Engineer: The target is bacterial segregation and condensation protein B: MDNNIINTIEAILLGAGRPVRMSEVRSILASDGLSVELSDIKKSLNALEERYVETSLEIKEVASGYRLQIKDRHSTSLSHLWNDKTPRSSKALMETISIIAYKQPVTRGDIEDIRGVTVSTKIIRSLLERNWIKLSGYREVPGRPALYVTTKDFLDDLNLKSISELPDLPDVSETNDIDLLSQVV

The starting design is a 65-residue minibinder: EDWEEYYKKARKLILKKGSPLSLIVLAIAYLLFKAMGYSPEEFMEYIEENFSEDEEEEEEEEEEE

Predicted structure:
Amino acid sequence: MDNNIINTIEAILLGAGRPVRMSEVRSILASDGLSVELSDIKKSLNALEERYVETSLEIKEVASGYRLQIKDRHSTSLSHLWNDKTPRSSKALMETISIIAYKQPVTRGDIEDIRGVTVSTKIIRSLLERNWIKLSGYREVPGRPALYVTTKDFLDDLNLKSISELPDLPDVSETNDIDLLSQVV
Amino acid sequence: EDWEEYYKKARKLILKKGSPLSLIVLAIAYLLFKAMGYSPEEFMEYIEENFSEDEEEEEEEEEEE
């Protein structure tokens, strides 16, 4: 394993400011005259993960690729630095994105049926502006309502590789109220 | 770690009084708060404030701008 290649990959991840796919890493290295197989890039990423075991950093694979980030265990300390003391996500926004994540593709009407109240246009617009949801198509019924799905940016922001990494809804969970679980979409 | 303990606490609270929708929100809120660098205490506070109390109905919401 060439340490110069490992350090170059580290610099790419640090400088990108976003997740980077292994194929993009390969292309960047090739532009620099380094012909490296994807398997060697994966070995280098594993070596970087080992380098960071005793540090505050980690390599994380998310939907859009790999990134260097701070480990979760520092979140309490960092909350004082970022001066971010209250979550601003309303209950309505969180319910809406959660329904989309688990039941996609869904229309606004589907979301309203699950929530039991109307979904404001402002909430849908906010999710679109964050690029957490996108239009997936239209349902072929009168009115042809839009169908919404989550995006890779949503998954990246949750530190997930794919939607399948969402926690399973509780068919199998702790047992105190099984009937409650059967109502979850 | 602390996040797992707080998640278990929040889940117990939701299962005791919550709706099925609250469980979906719990899962997403957990992932999001953790990823955004909030503390586990801030996550628990959010859950207690929004999803565990009496009036589990949605609040129609106001217009505060």
């Amino acid at each position: 394993m060439d340490n110069n290649i490992i350090n170059t990959i580290e610099a790419i991840l640090l400088g990108a400011g976003r997740p980077v796919r292994m194929s993009e890493v390969r292309s960047i290295l090739a532009s620099d005259g380094l012909s490296v197989e994807l398997s060697d890039i994966k070995k280098s990423l594993n070596a970087l993960e080992e380098r960071y075991v005793e540090t505050s950093l980690e390599i994380k694979e998310v939907a859009s690729g790999y990134r260097l980030q701070i480990k979760d265990r520092h979140s309490t300390s960092l909350s004082h630095l970022w001066n971010d003391k209250t979550p601003r996500s309303s209950k309505a926004l969180m319910e809406t994105i959660s329904i989309i994540a688990y039941k996609q593709p869904v229309t606004r009407g589907d979301i309203e049926d699950i929530r039991g109240v109307t979904v404001s246009t402002k909430i849908i617009r906010s999710l679109l502006e964050r690029n957490w949801i996108k239009l997936s198509g239209y349902r072929e019924v009168p009115g042809r309502p839009a169908l919404y799905v989550t995006t890779k940016d949503f998954l990246d922001d949750l530190n997930l590789k794919s939607i399948s990494e969402l926690p399973d809804l509780p068919d199998v969970s702790e047992t105190n109220d099984i009937d409650l679980l059967s109502q979850v979409v | 770690e602390d996040w797992e303990e707080y998640y278990k606490k929040a889940r117990k609270l939701i299962l005791k009084k919550g709706s099925p929708l609250s469980l979906i929100v719990l899962a997403i809120a957990y992932l999001l708060f953790k990823a955004m660098g909030y503390s586990p205490e801030e996550f628990m506070e959010y859950i207690e404030e929004n999803f565990s109390e009496d009036e589990e109905e949605e609040e129609e919401e106001e217009e505060e701008e």

How does it sit?

Analyst: All structures and binding effects here are computed, not measured. The binder's second helix lays L21, I24, V25, I28, L31 and L32 across a largely nonpolar target surface that includes M94, I99, Y102, W132 and L158. Binder K34 forms a salt bridge with target D72, and the third helix meets target S89, K91 and M94. Each trial is compared with the best design so far, the reference.

Engineer: Does P20A with V25A improve binding, or is it a liability?

Analyst: It's a predicted liability, so the reference stays. Binder position 20 has no steady contact either way, and A25 still touches target M94 and E95. But the pose shifts and the bridge to target D72 is lost. Alanine may be too small to seat the helix as valine does.

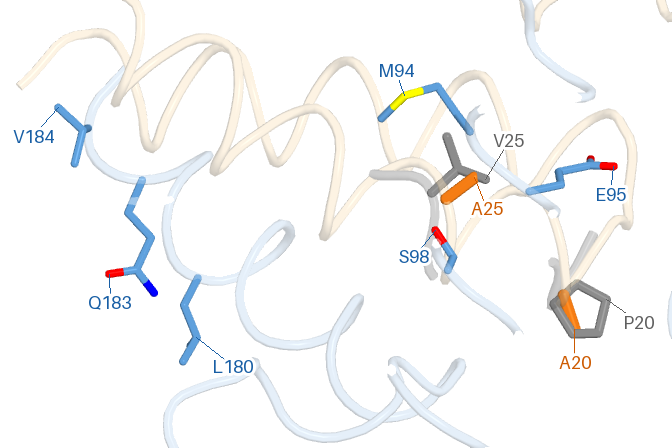
V25A and P20A, with old side chains gray, new ones orange, and target residues including M94, E95 and S98 blue. Throughout, dashed lines are the polar contacts of just the one model drawn; the discussion ignores those that don't recur across predictions.

Engineer: Imagine the reference with only L21F and L32M. How would its affinity compare?

Analyst: Predicted affinity is comparable, and neither is kept. Binder F21 retains target E95 and I99 while trading R115 for I114. Binder M32 meets target M94, W132 and L158, as leucine does. Both sites seem to accept another sizeable hydrophobic side chain.

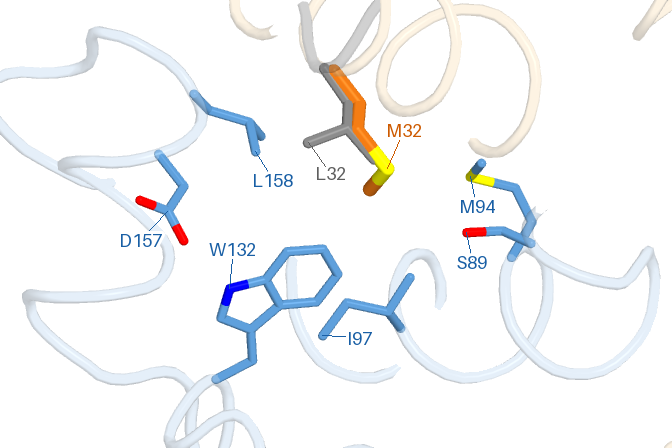
L32M with target M94, W132 and L158.

Engineer: Do I24M and A35Q do anything to binding at all?

Analyst: Yes, they are predicted to strengthen it, and this becomes the reference. Binder M24 keeps target Y102 and L169 and touches I99 in place of S98. Binder Q35 extends beyond target L158 to D157 and N159. Longer, flexible side chains may fit this surface better, though neither can be credited alone.

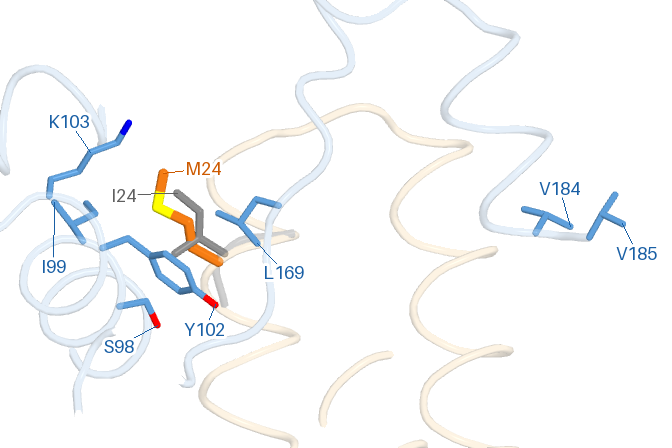
I24M with target S98, I99, Y102 and L169.

Engineer: Is L32P with F33L an improvement or a liability?

Analyst: A severe liability in the prediction, and both are dropped. No reliable pose emerges, so the new contacts are unknown. Proline probably disrupts the helix while removing leucine's packing against target M94, W132 and L158. Binder F33 has no steady contact to lose.

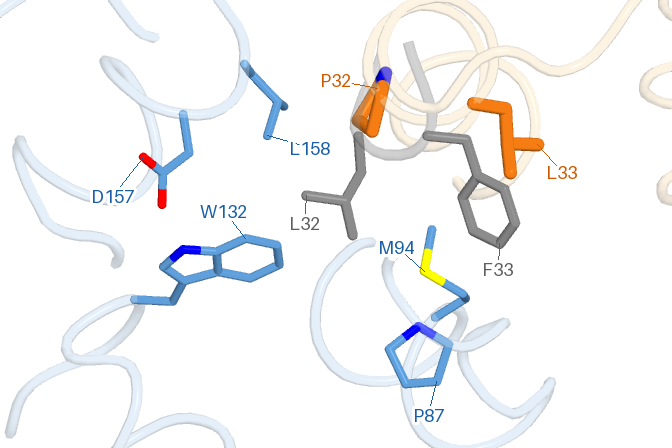
L32P and F33L with target M94, W132 and L158.

Engineer: Suppose the reference carries P20I and Q35A. Where is its affinity?

Analyst: Roughly unchanged, as modelled, so the reference stands. Binder I20 gains target L169, while A35 retreats to target L158 alone. Either glutamine contributes little, or isoleucine makes up for its loss.

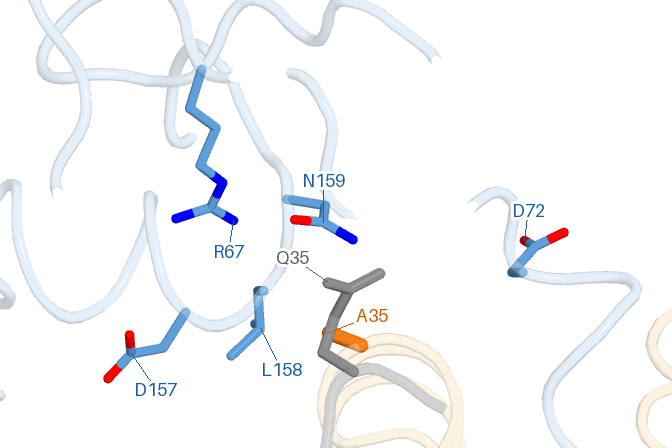
Q35A with target D157, L158 and N159.

Engineer: Do I28S and Q35Y affect binding?

Analyst: Yes, they weaken predicted binding and are discarded. Binder I28 lies against target M94, S98, Y102 and F154, whereas serine keeps only S98, with a hydrogen bond. Binder Y35 hydrogen-bonds to target D72, and the pose moves. The new bonds probably cannot repay the lost nonpolar packing.

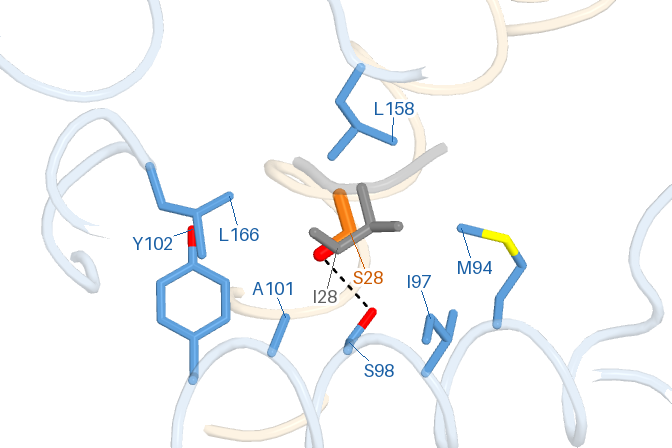
I28S with target M94, S98 and Y102.

Engineer: Do L31V and N50S help or hurt?

Analyst: They are predicted to hurt, so neither stays. Binder V31 still reaches target L158 and L160 and adds P167, and binder S50 makes a backbone hydrogen bond to target K91. However, the binder shifts, separating its I28 from target F154 and its L32 from target L158. Short, branched valine may suit this helix less well.

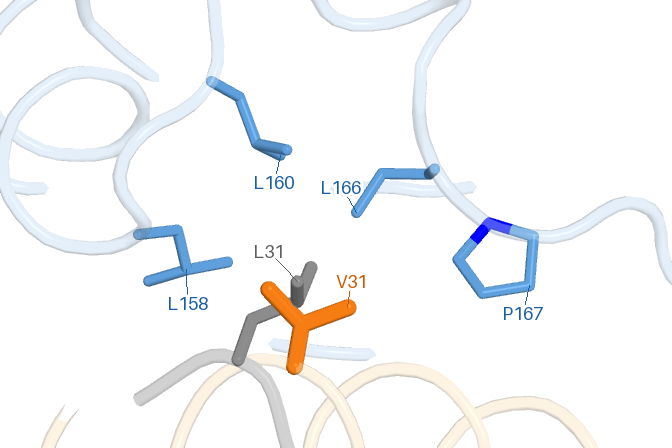
L31V with target L158, L160 and P167.

Engineer: Picture the reference with D54W and E61Y. How does affinity compare?

Analyst: Computed affinity is about the same, and the reference holds. Both sit in a binder loop, where position 54 only grazes target K91 and position 61 has no lasting contact, before or after. The aromatic rings apparently find little to bury against.

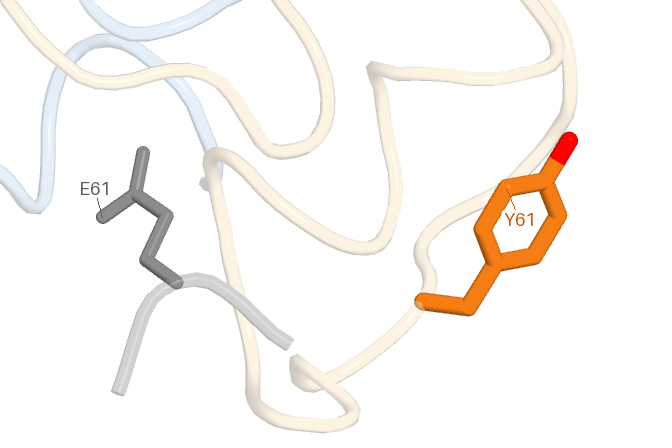
E61Y, with the old binder laid onto the new pose and no target residue close enough to draw.

Engineer: Does K34Y with Q35L make any difference?

Analyst: Yes, predicted binding is far weaker, and the pair is rejected. Binder Y34 touches target D72 but cannot form lysine's salt bridge. Binder L35 contacts target D72, L158 and N159, while the pose changes and binder W3 loses its hydrogen bond to target S75. Losing the charge pair is a plausible cause, though this trial doesn't isolate it.

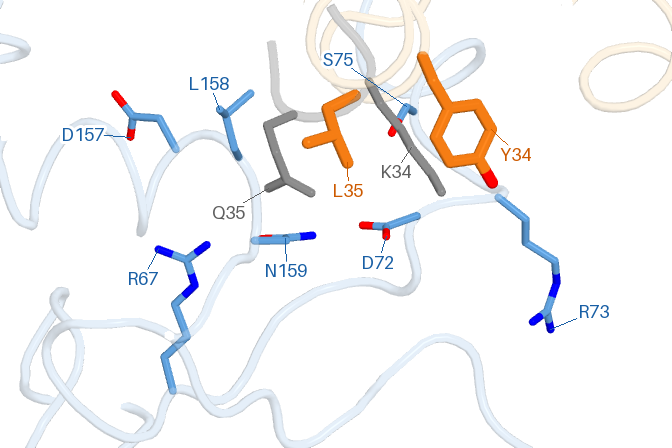
Q35L and K34Y with target D72, S75, L158 and N159.

Engineer: Are L21Y and I28N a gain or a liability?

Analyst: A large predicted liability, so the reference remains. The binder cannot be placed with confidence. Polar asparagine probably suits the patch around target M94, Y102 and F154 poorly, echoing serine, but tyrosine could also disturb packing near target I99.

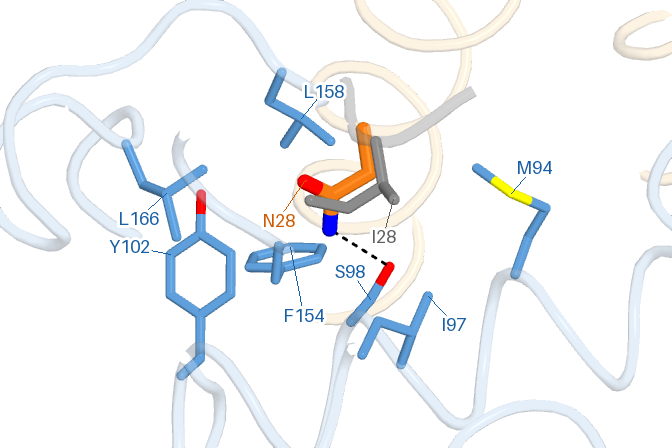
I28N with target M94, S98, Y102 and F154.

Engineer: Imagine changing only E1T and L31K. What happens to affinity?

Analyst: It is expected to stay comparable, and neither is adopted. Binder position 1 goes from brushing target R73 to no steady contact. Binder K31 keeps target L158 and L160 despite a shifted pose. Lysine's long hydrocarbon stem may stand in for leucine in a way valine cannot.

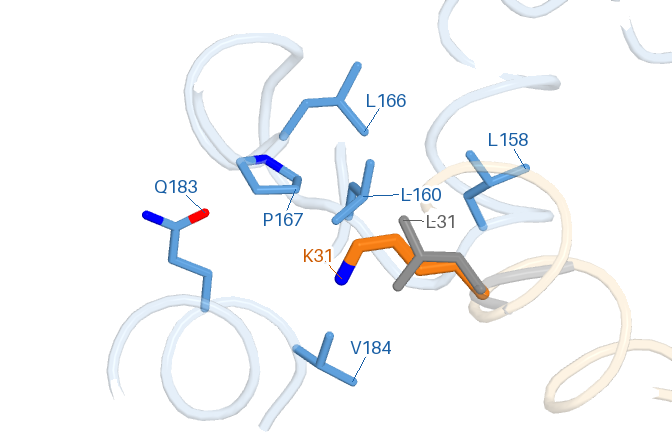
L31K with target L158, L160 and L166.

Engineer: Do A27N and F33M change binding at all?

Analyst: Yes, they strengthen it in the prediction, giving a new reference. Binder A27 rests against target Y102 and P167; asparagine keeps P167 and hydrogen-bonds to Y102. Binder M33 only skims target R88, while neighbouring binder L32 gains target D157. The hydrogen bond is an appealing explanation, but methionine may contribute.

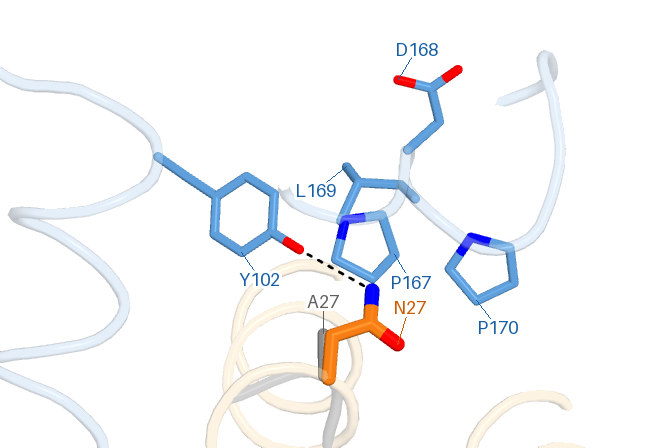
A27N with target Y102, P167 and L169.

Engineer: Does Y46W with F51Y improve binding or impair it?

Analyst: Neither; it's predicted to be neutral and isn't carried forward. Binder W46 preserves the hydrogen bond to the backbone of target S89 and the packing on R88 and M94, adding K91. Binder Y51 stays on target K91. These aromatics seem to do much the same job.

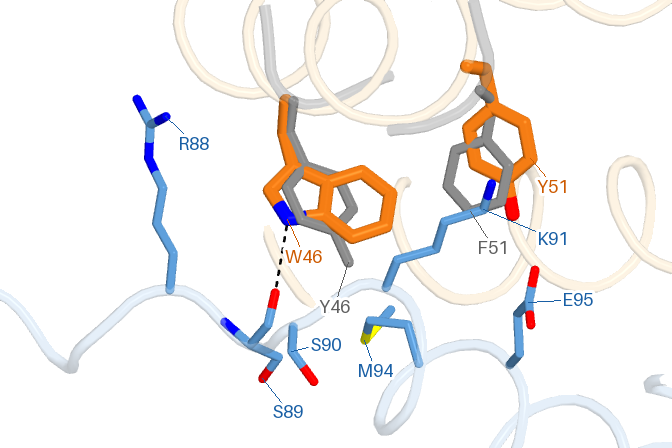
Y46W and F51Y with target R88, S89, K91 and M94.

Engineer: How would a version with L15I and F51Y compare?

Analyst: Its modelled affinity is similar, leaving the reference in place. Binder Y51 gains a hydrogen bond to target E95, but binder position 15 loses target T175, and in the altered pose binder I28 loses target M94. Gains and losses may cancel.

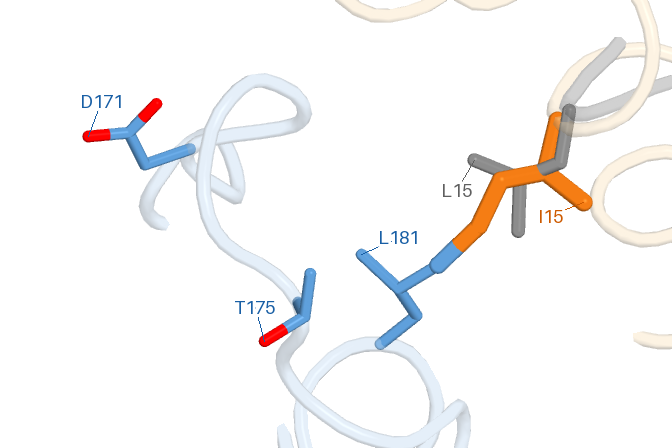
L15I with target D171, T175 and L181.

Engineer: Do L21R and F51R have any effect?

Analyst: Yes, they weaken computed binding and are not kept. Binder R21 forms a salt bridge with target E95 and a hydrogen bond to the backbone of target R115, but gives up I99. Binder R51 loses target K91, and the pose shifts. Lost packing, perhaps with repulsion from that lysine, seems to outweigh the new polar contacts.

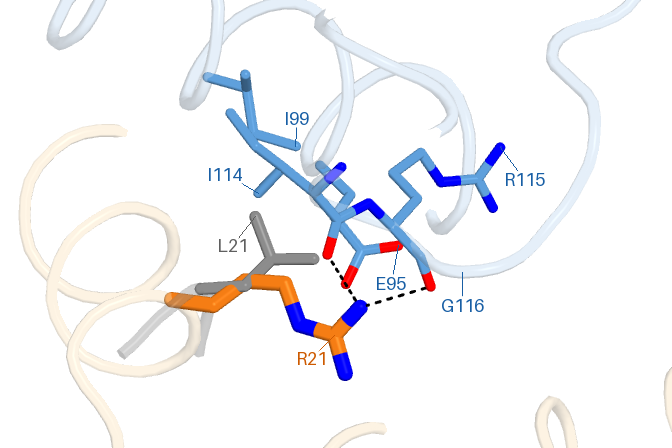
L21R with target E95, I99 and R115.

Engineer: Which design comes out best overall?

Analyst: The predictions favor the one carrying I24M, A27N, F33M and A35Q, which ranks above the start and has a confidently modelled interface: EDWEEYYKKARKLILKKGSPLSLMVLNIAYLLMKQMGYSPEEFMEYIEENFSEDEEEEEEEEEEE

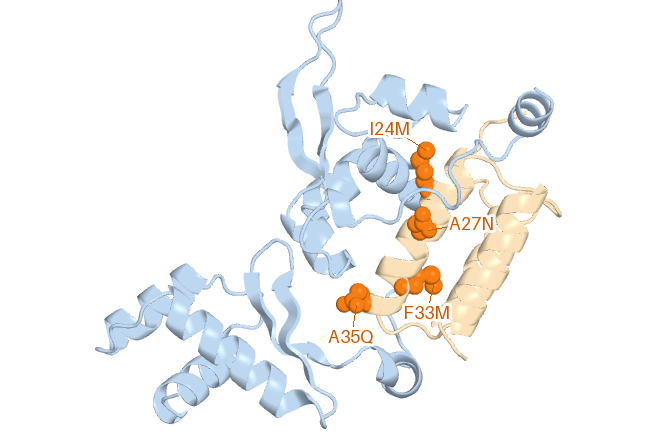
The final complex, with the target pale blue, the binder pale orange, and side chains that differ from the start as orange spheres.

Engineer: What does this target want from a binder?

Analyst: The predictions favor a helix with a substantial hydrophobic face: binder L21, M24, V25, I28 and L32 against target M94, I99, Y102, W132, F154 and L158, plus a long side chain at binder position 31. Around that face they favor polar partners, with binder N27 at target Y102 and binder K34 at target D72. Binder Q35 meets target N159, though it may be dispensable. Aromatics suit binder positions 46 and 51, near target M94 and K91.

Because the replacements come in pairs, individual lessons are inferences. Still, the predictions argue against proline within the interface helix, polar residues at binder position 28, smaller side chains at 25 or 31, removing the charge at 34, and trading the packing at 21 and 51 for arginine.